The target was a ComF family protein from a Deltaproteobacteria bacterium.

Target sequence: MARAWACYPSEEREGHPLREVVQRFKYGRKISLGKPLGRLLARGSREFFADHPANVVVPVPLHPKRLRWRGFNQALILGREVARQWKVPMDPFILERRRETPPQTQLDEEERRKNMRGAFSVNSEKSVEGNTILLVDDVYTSGATVNECSRTLLRAGAKEVYVLTLARTV

Starting minibinder sequence: QPPRIRTFIYLPIFLDGKLLVAALEKADDGEPKLYVIDYDTGKRYKPSELSPELREILRAFVRSHGVDPSIVDRLAQ

The two are predicted to dock like this:
Amino acid sequence: MARAWACYPSEEREGHPLREVVQRFKYGRKISLGKPLGRLLARGSREFFADHPANVVVPVPLHPKRLRWRGFNQALILGREVARQWKVPMDPFILERRRETPPQTQLDEEERRKNMRGAFSVNSEKSVEGNTILLVDDVYTSGATVNECSRTLLRAGAKEVYVLTLARTV
Amino acid sequence: QPPRIRTFIYLPIFLDGKLLVAALEKADDGEPKLYVIDYDTGKRYKPSELSPELREILRAFVRSHGVDPSIVDRLAQ
């Protein structure tokens, strides 16, 4: 189980609502906590998008084989909560992950960028023409994944892409 | 032309009994921007309101994402 959620508790006091989220992500086998973190993303981003609301929320997809084994997609869970809070539809079928890629934690930045080229496509039955898209992923590392997803969406006709992610542990 | 891709990287920070959110905005062809927000109230912090400890957390955060730490001296509003 990956410990990908980055909360930065330099001093922690009893009673803060997100303290338990941080502890669950730091210390072992964990259930997804995407709803509380999705609320954090939604509230923290509200002021940045008030003038240019997204038409659709798109989570970064897992490859189908990985999704079958894991049983959930963290980006989808976060994206669903953001979509609910903003009252914007979510469509998890716009982006498709065409290729399983190795874990990026062992790659340098250039290798990460090469690894992501061609990994995504837009579903031929979907249109993103003229859309402002809110792309959601769970943890930002080098940006290779979200940059490739964003470029794929723009090439398919999207107007612009806003990306929301969480920081990794510092 | 305004940037067509804007990426927001969020770091929650628990400090002195408060939940803060640092938001690092990276754009394709623009300068990065850093915001510090009180999660509960929505207050945006100015550089003069940052404690020394918070400044060091923010500097480490942006450095780990390839951004010059001097950005902490010019928080976006």

All structures and outcomes below were predicted by computation, and none was confirmed by experiment.

## Mutant 1: I9M, K26H, E53P

The mutant carrying I9M, K26H and E53P was classified as affinity-reducing in the prediction, relative to its parent, the starting design. In the binder's first strand, Ile9 had rested against target Tyr140 and Ala167; Met9 kept Tyr140 but exchanged Ala167 for Thr165. Binder Lys26, in the second strand, and Glu53, in the helix, had only grazed the target, and their replacements made no lasting contact. The loss could not be assigned to any one change, and the parent was kept.

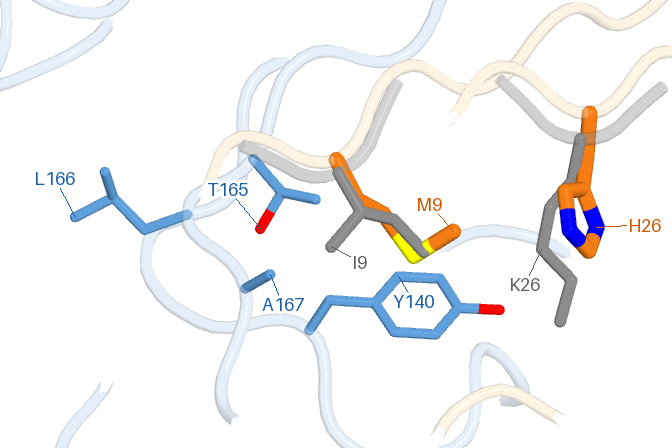
I9M and K26H near target Tyr140, Thr165 and Ala167, with old side chains gray, new ones orange and target residues blue. Throughout, dashed lines are the polar contacts of just the one model drawn; a bond that most other predictions lack is treated as absent in the text.

## Mutant 2: G17D, I57L, A60M

Predicted binding strength for the G17D/I57L/A60M mutant seemed lower than for the parent. In the binder's helix, Leu57 gained contacts with target Ala6, Tyr8 and Val170, and Met60 settled against Val170, which alanine had only brushed. These added nonpolar contacts did not explain the decline. One possible cost was that binder Asp17 placed a negative charge near target Glu14 and removed a flexible loop glycine. The changes were discarded.

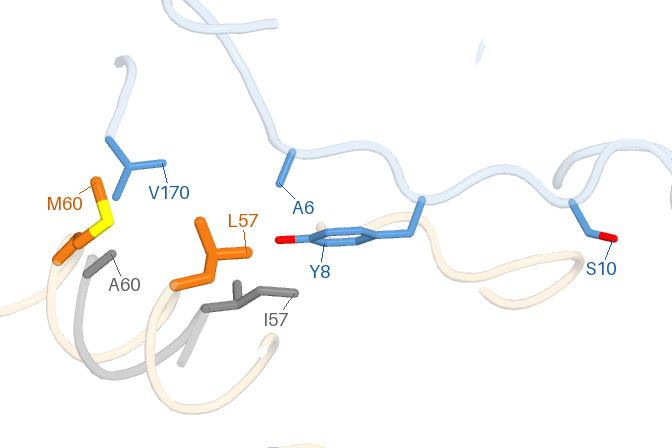
I57L and A60M with target Ala6, Tyr8, Ser10 and Val170.

## Mutant 3: F14E

The F14E mutant looked, as modelled, like neither a better nor a worse binder than the parent. Phe14, in the first strand, had touched target His16, Leu18 and Val22. Glu14 retained only Leu18 but formed a backbone hydrogen bond with target Arg3, while binder Leu11 and His65 gained contacts with target Val170 and Ala167, respectively. These gains may have offset the loss of the ring. The parent was retained.

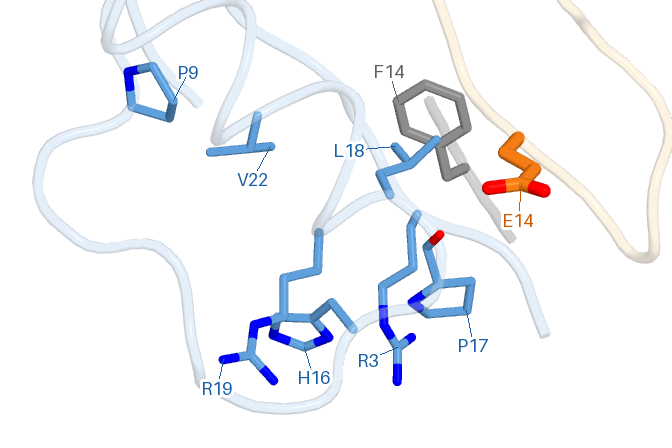
F14E with target Arg3, His16, Leu18 and Val22.

## Mutant 4: P12W, Y39N, R44N

Swapped into the parent, P12W, Y39N and R44N severely impaired predicted binding. Binder Pro12, in the first strand, had contacted target Leu40. Among the binder's loop residues, Tyr39 had lain against target Leu40 and Arg43, and Arg44 had formed a salt bridge with target Glu47. The mutant could not be placed reliably on the target, so its contacts were unknown. The bulk of tryptophan or the loss of the loop interactions may have been responsible, and none of the changes was kept.

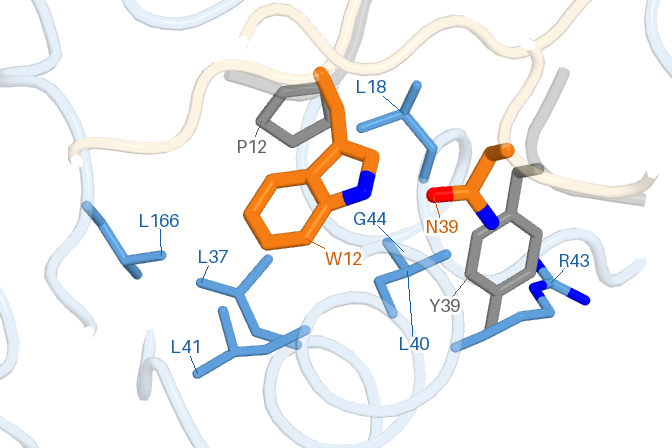
P12W and Y39N with target Leu40, Leu41 and Arg43.

## Mutant 5: I5L, D16E, I37M

The computed verdict on I5L, D16E and I37M was reduced binding. Early in the first strand, Leu5 kept isoleucine's contact with target Ser150 but traded Leu154 for Val161. In the third strand, Met37 met target Gly44, whereas Ile37 had met Phe48. Binder loop position 16 stayed off the interface with either side chain. The β-branched isoleucines may have better suited both the strands and their hydrophobic partners, and the parent was kept.

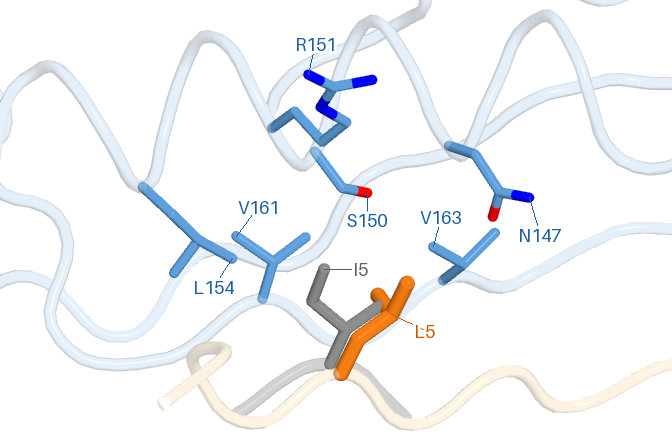
I5L with target Ser150, Leu154 and Val161.

## Mutant 6: T7I, I9V, P12F

The mutant carrying T7I, I9V and P12F, all in the first strand, was classified as affinity-enhancing in the prediction. Ile7 kept threonine's contacts with target Tyr140 and Val163 and added Val146, while Val9 preserved those with Tyr140 and Ala167. Where Pro12 had touched only target Leu40, Phe12 also reached Ala6 and Leu41 and paired its backbone with Trp5 and Cys7.

Proline lacks an amide hydrogen, so replacing it plausibly extended the strand pairing while placing a ring against the target's leucines. Elsewhere, binder Lys26 gained a hydrogen bond to target Tyr140, and binder Tyr10 lost one to target Gly44. Although the individual contributions were unresolved here, this mutant became the new parent.

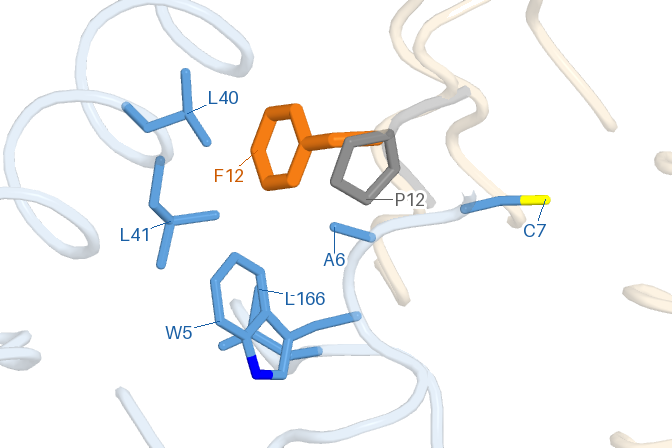
P12F with target Trp5, Ala6, Cys7, Leu40 and Leu41.

## Mutant 7: F12L

Predicted binding strength for the F12L mutant seemed far lower than for the parent. Leu12 held on to target Leu40 but lost Ala6, Leu41 and the backbone pairing with Trp5 and Cys7. Neighbouring binder Leu11 also came away from target Trp5 and Ala6. Because leucine has an amide hydrogen too, the absence of proline was evidently insufficient, and the aromatic ring probably helped to seat this stretch of strand. Phe12 was retained.

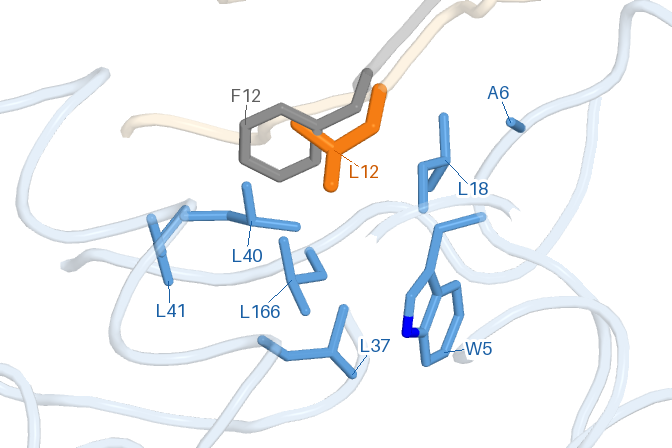
F12L with target Trp5, Ala6, Leu40 and Leu41.

## Mutant 8: V9I

The V9I mutant, which restored the starting residue, looked like a worse binder than the parent in the model. Both side chains contacted target Tyr140 and Ala167, so the local contacts did not explain the difference. Farther away, binder Tyr39 lost target Leu18 and binder Ile57 lost target Pro9, suggesting that the larger side chain shifted how the binder sat. Val9 was kept.

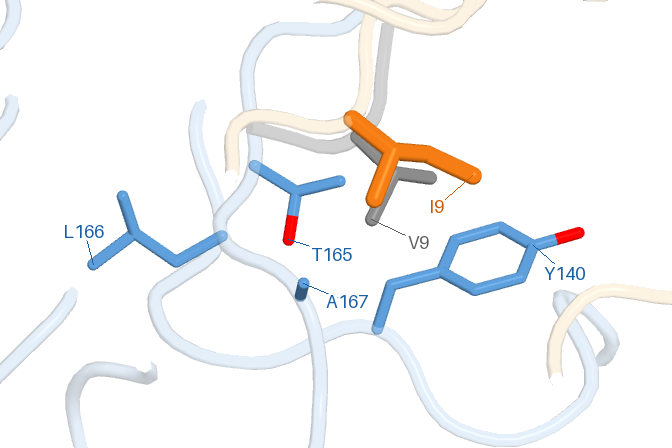
V9I with target Tyr140, Thr165 and Ala167.

## Mutant 9: L11W

Introduced into the parent's first strand, L11W impaired predicted binding. Leu11 had nestled against target Trp5, Ala6 and Ala167; Trp11 exchanged Ala6 for Cys7. Binder Ser64 and His65 lost their contacts with target Arg168, and binder Phe8 lost a hydrogen bond to target Thr165. The large indole may have crowded a site better suited to leucine, and the change was dropped.

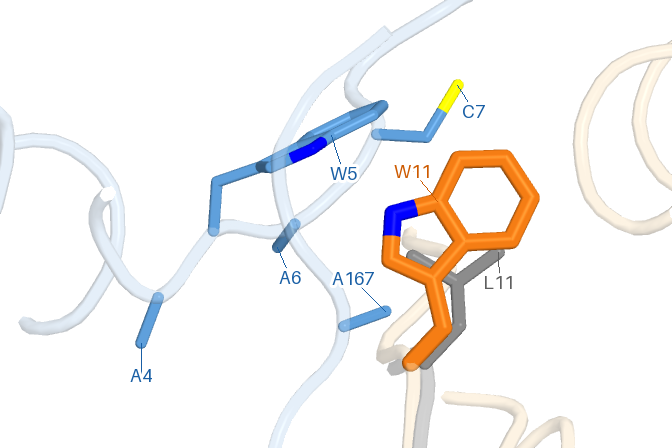
L11W with target Trp5, Ala6, Cys7 and Ala167.

## Mutant 10: R4A, L15F, R44G

The computed verdict on R4A, L15F and R44G was greatly reduced binding. Binder Arg4, just before the first strand, had leaned on target Leu154 and paired its backbone with Val161; Ala4 did neither. At the strand's other end, Phe15 only skimmed target Pro9, which Leu15 had contacted firmly. Gly44 lost the binder loop's marginal contacts with target Glu47 and Phe48. Loosening both ends of the strand may have caused the decline, and the parent was retained.

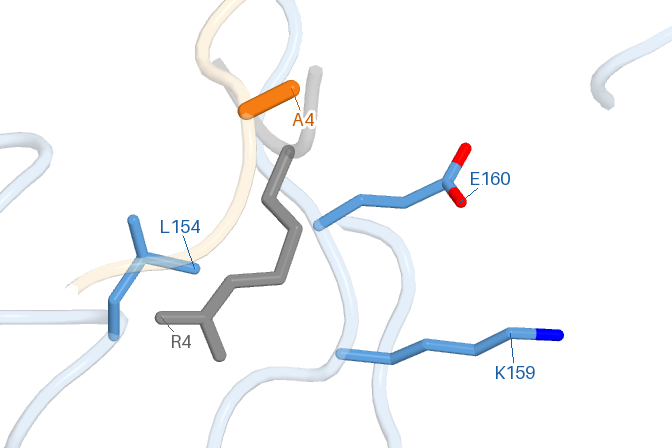
R4A with target Leu154, Lys159 and Glu160.

## Mutant 11: R4K, R6L, F14W

The mutant carrying R4K, R6L and F14W was classified as strongly affinity-reducing in the prediction. Lys4 preserved backbone pairing with target Val161 but lost Leu154, whereas Leu6 reproduced arginine's contacts along target Val161 to Val163. Trp14 gained target Pro9 but gave up Arg19 and Val22, and binder Phe12 lost its backbone bond to target Trp5. A poorer fit of the larger ring was one possible cause, although the changes were not separated. None was carried forward.

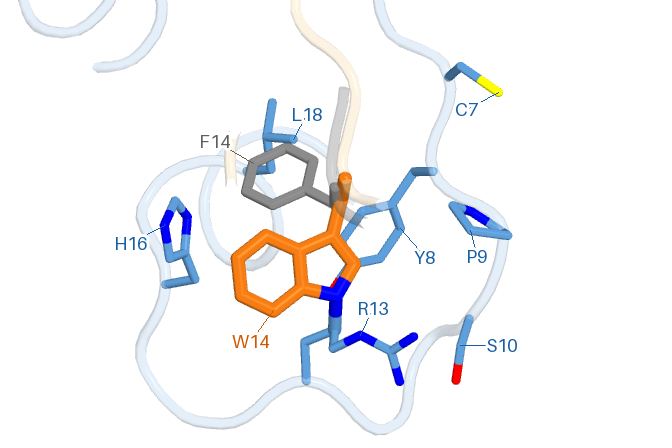
F14W with target Cys7, Tyr8, Pro9, His16 and Leu18.

## Mutant 12: Y10I

Predicted binding strength for the Y10I mutant seemed higher than for the parent. In the middle of the first strand, Tyr10 had contacted target Leu41, Ser45, Phe48 and Leu164. Ile10 gave up Ser45 and Phe48, added Leu166 and preserved the backbone pairing with Thr165 and Ala167. A compact aliphatic residue with high strand propensity probably suited this cluster of leucines better than a long side chain with a polar tip. This mutant became the parent.

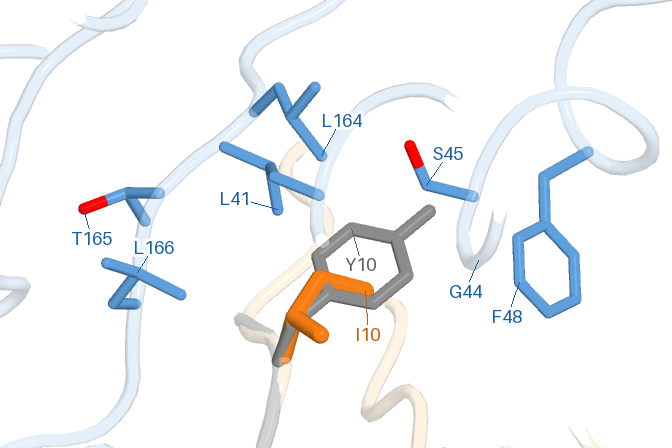
Y10I with target Leu41, Ser45, Phe48, Leu164 and Leu166.

## Mutant 13: F14D, L15S, S64N

The F14D/L15S/S64N mutant looked, as modelled, like a far worse binder than the parent. Phe14 had paired with the backbone of target Cys7 and sat among Tyr8, His16, Leu18, Arg19 and Val22, while Leu15 had covered target Pro9. The mutant docked differently, with Asp14 glancing off target Thr169 and Ser15 hydrogen bonding to target Arg19. In the binder's helix, Asn64 bonded to target Tyr140, Ser142 and Asn147 in place of Arg168. These new polar contacts apparently could not make up for the lost hydrophobic anchoring, and the parent was kept.

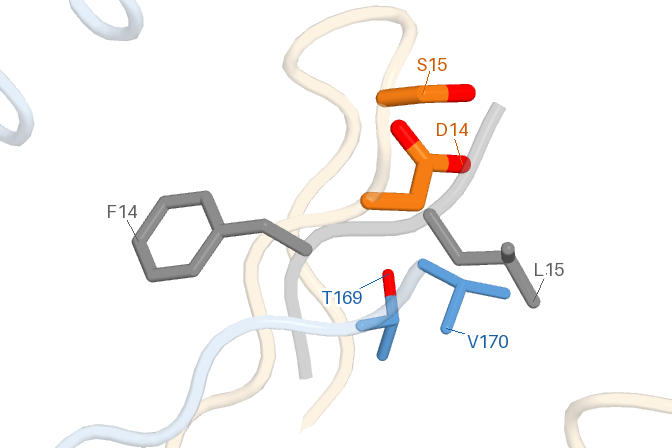
F14D and L15S near target Thr169 and Val170, with the parent binder superimposed on the new pose.

## Mutant 14: Y39R, R44D, F61G

Placed in the parent, Y39R, R44D and F61G sharply impaired predicted binding. Binder Tyr39 had spanned target Leu40, Arg43 and Gly44; Arg39 retained only Arg43, bringing positive charges together. Asp44 lost the salt bridge to target Glu47, and Gly61 lost the contact with target Ala167 and may have destabilized the binder's helix. Binder Asp40 also lost its hydrogen bonds to target His16 and Arg43. Each change had a plausible cost, and all were discarded.

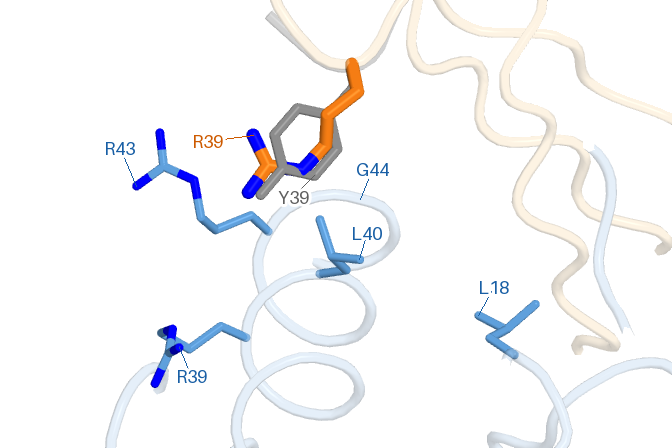
Y39R with target Leu40, Arg43 and Gly44.

## Mutant 15: I10M, F14E, A23P

The computed verdict on I10M, F14E and A23P was reduced binding. Met10 kept its backbone pairing but exchanged target Leu166 for Gly44 and Ser45. Glu14 made only faint contacts, and binder positions 12 and 14 both lost their backbone bonds to target Cys7. Pro23 still touched target Phe48 but may have strained the binder's second strand. F14E had been neutral in the starting design, so any cost here probably depended on the more extensive contacts Phe14 had since acquired. The parent was retained.

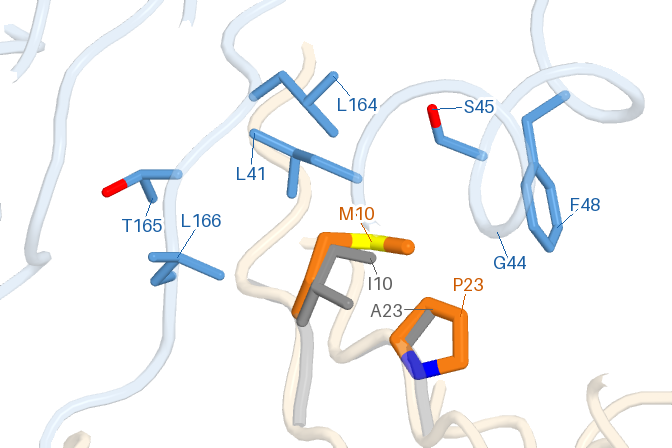
I10M and A23P with target Leu41, Ser45, Phe48 and Leu166.

## Final design and preferences of the target

The best design was mutant 12, which carried T7I, I9V, Y10I and P12F. Its interface was modelled with confidence, and it was predicted to bind far better than the starting design.

Final sequence: QPPRIRIFVILFIFLDGKLLVAALEKADDGEPKLYVIDYDTGKRYKPSELSPELREILRAFVRSHGVDPSIVDRLAQ

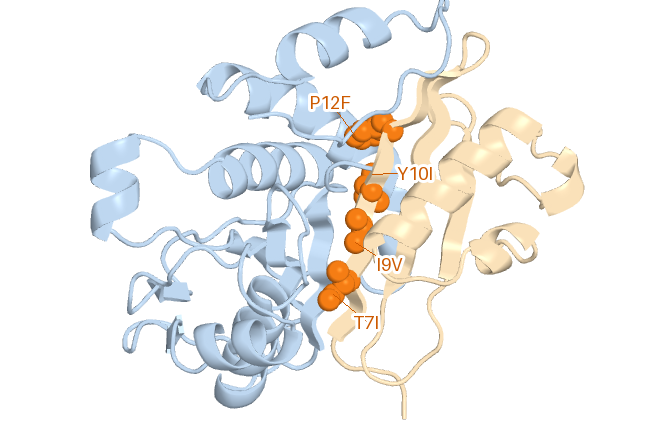
The final complex, with the target pale blue, the binder pale orange and side chains that differ from the start shown as orange spheres.

The predictions favored a binder whose first strand paired with the target backbone from Val161 to Ala167 and continued onto Trp5 and Cys7. Single changes gave the clearest preferences along this strand. Binder position 12 strongly favored phenylalanine over leucine beside target Ala6 and Leu40, and position 10 favored isoleucine over tyrosine among target Leu41, Leu164 and Leu166. Smaller hydrophobic residues also fared better next to target Ala167, with valine preferred to isoleucine at position 9 and leucine to tryptophan at position 11.

Support for other positions came from contacts and combined changes and was less certain. The favored designs had Arg4 and Ile5 against target Leu154, Ile7 against target Tyr140 and Val163, and Phe14 and Leu15 on the target patch that included Pro9, Leu18 and Val22. Binder Phe8 and Ile37 covered target Phe48, binder Tyr39 and Arg44 met target Leu40 and Glu47, respectively, and binder Phe61 rested on target Ala167.

The predictions disfavored combinations that put tryptophan at binder position 12 or 14, made positions 14 and 15 both polar, set a positive charge beside target Arg43, or introduced glycine into the helix or proline into a strand. Overall, they favored continuous backbone pairing supported by hydrophobic side chains closely matched in size to each site.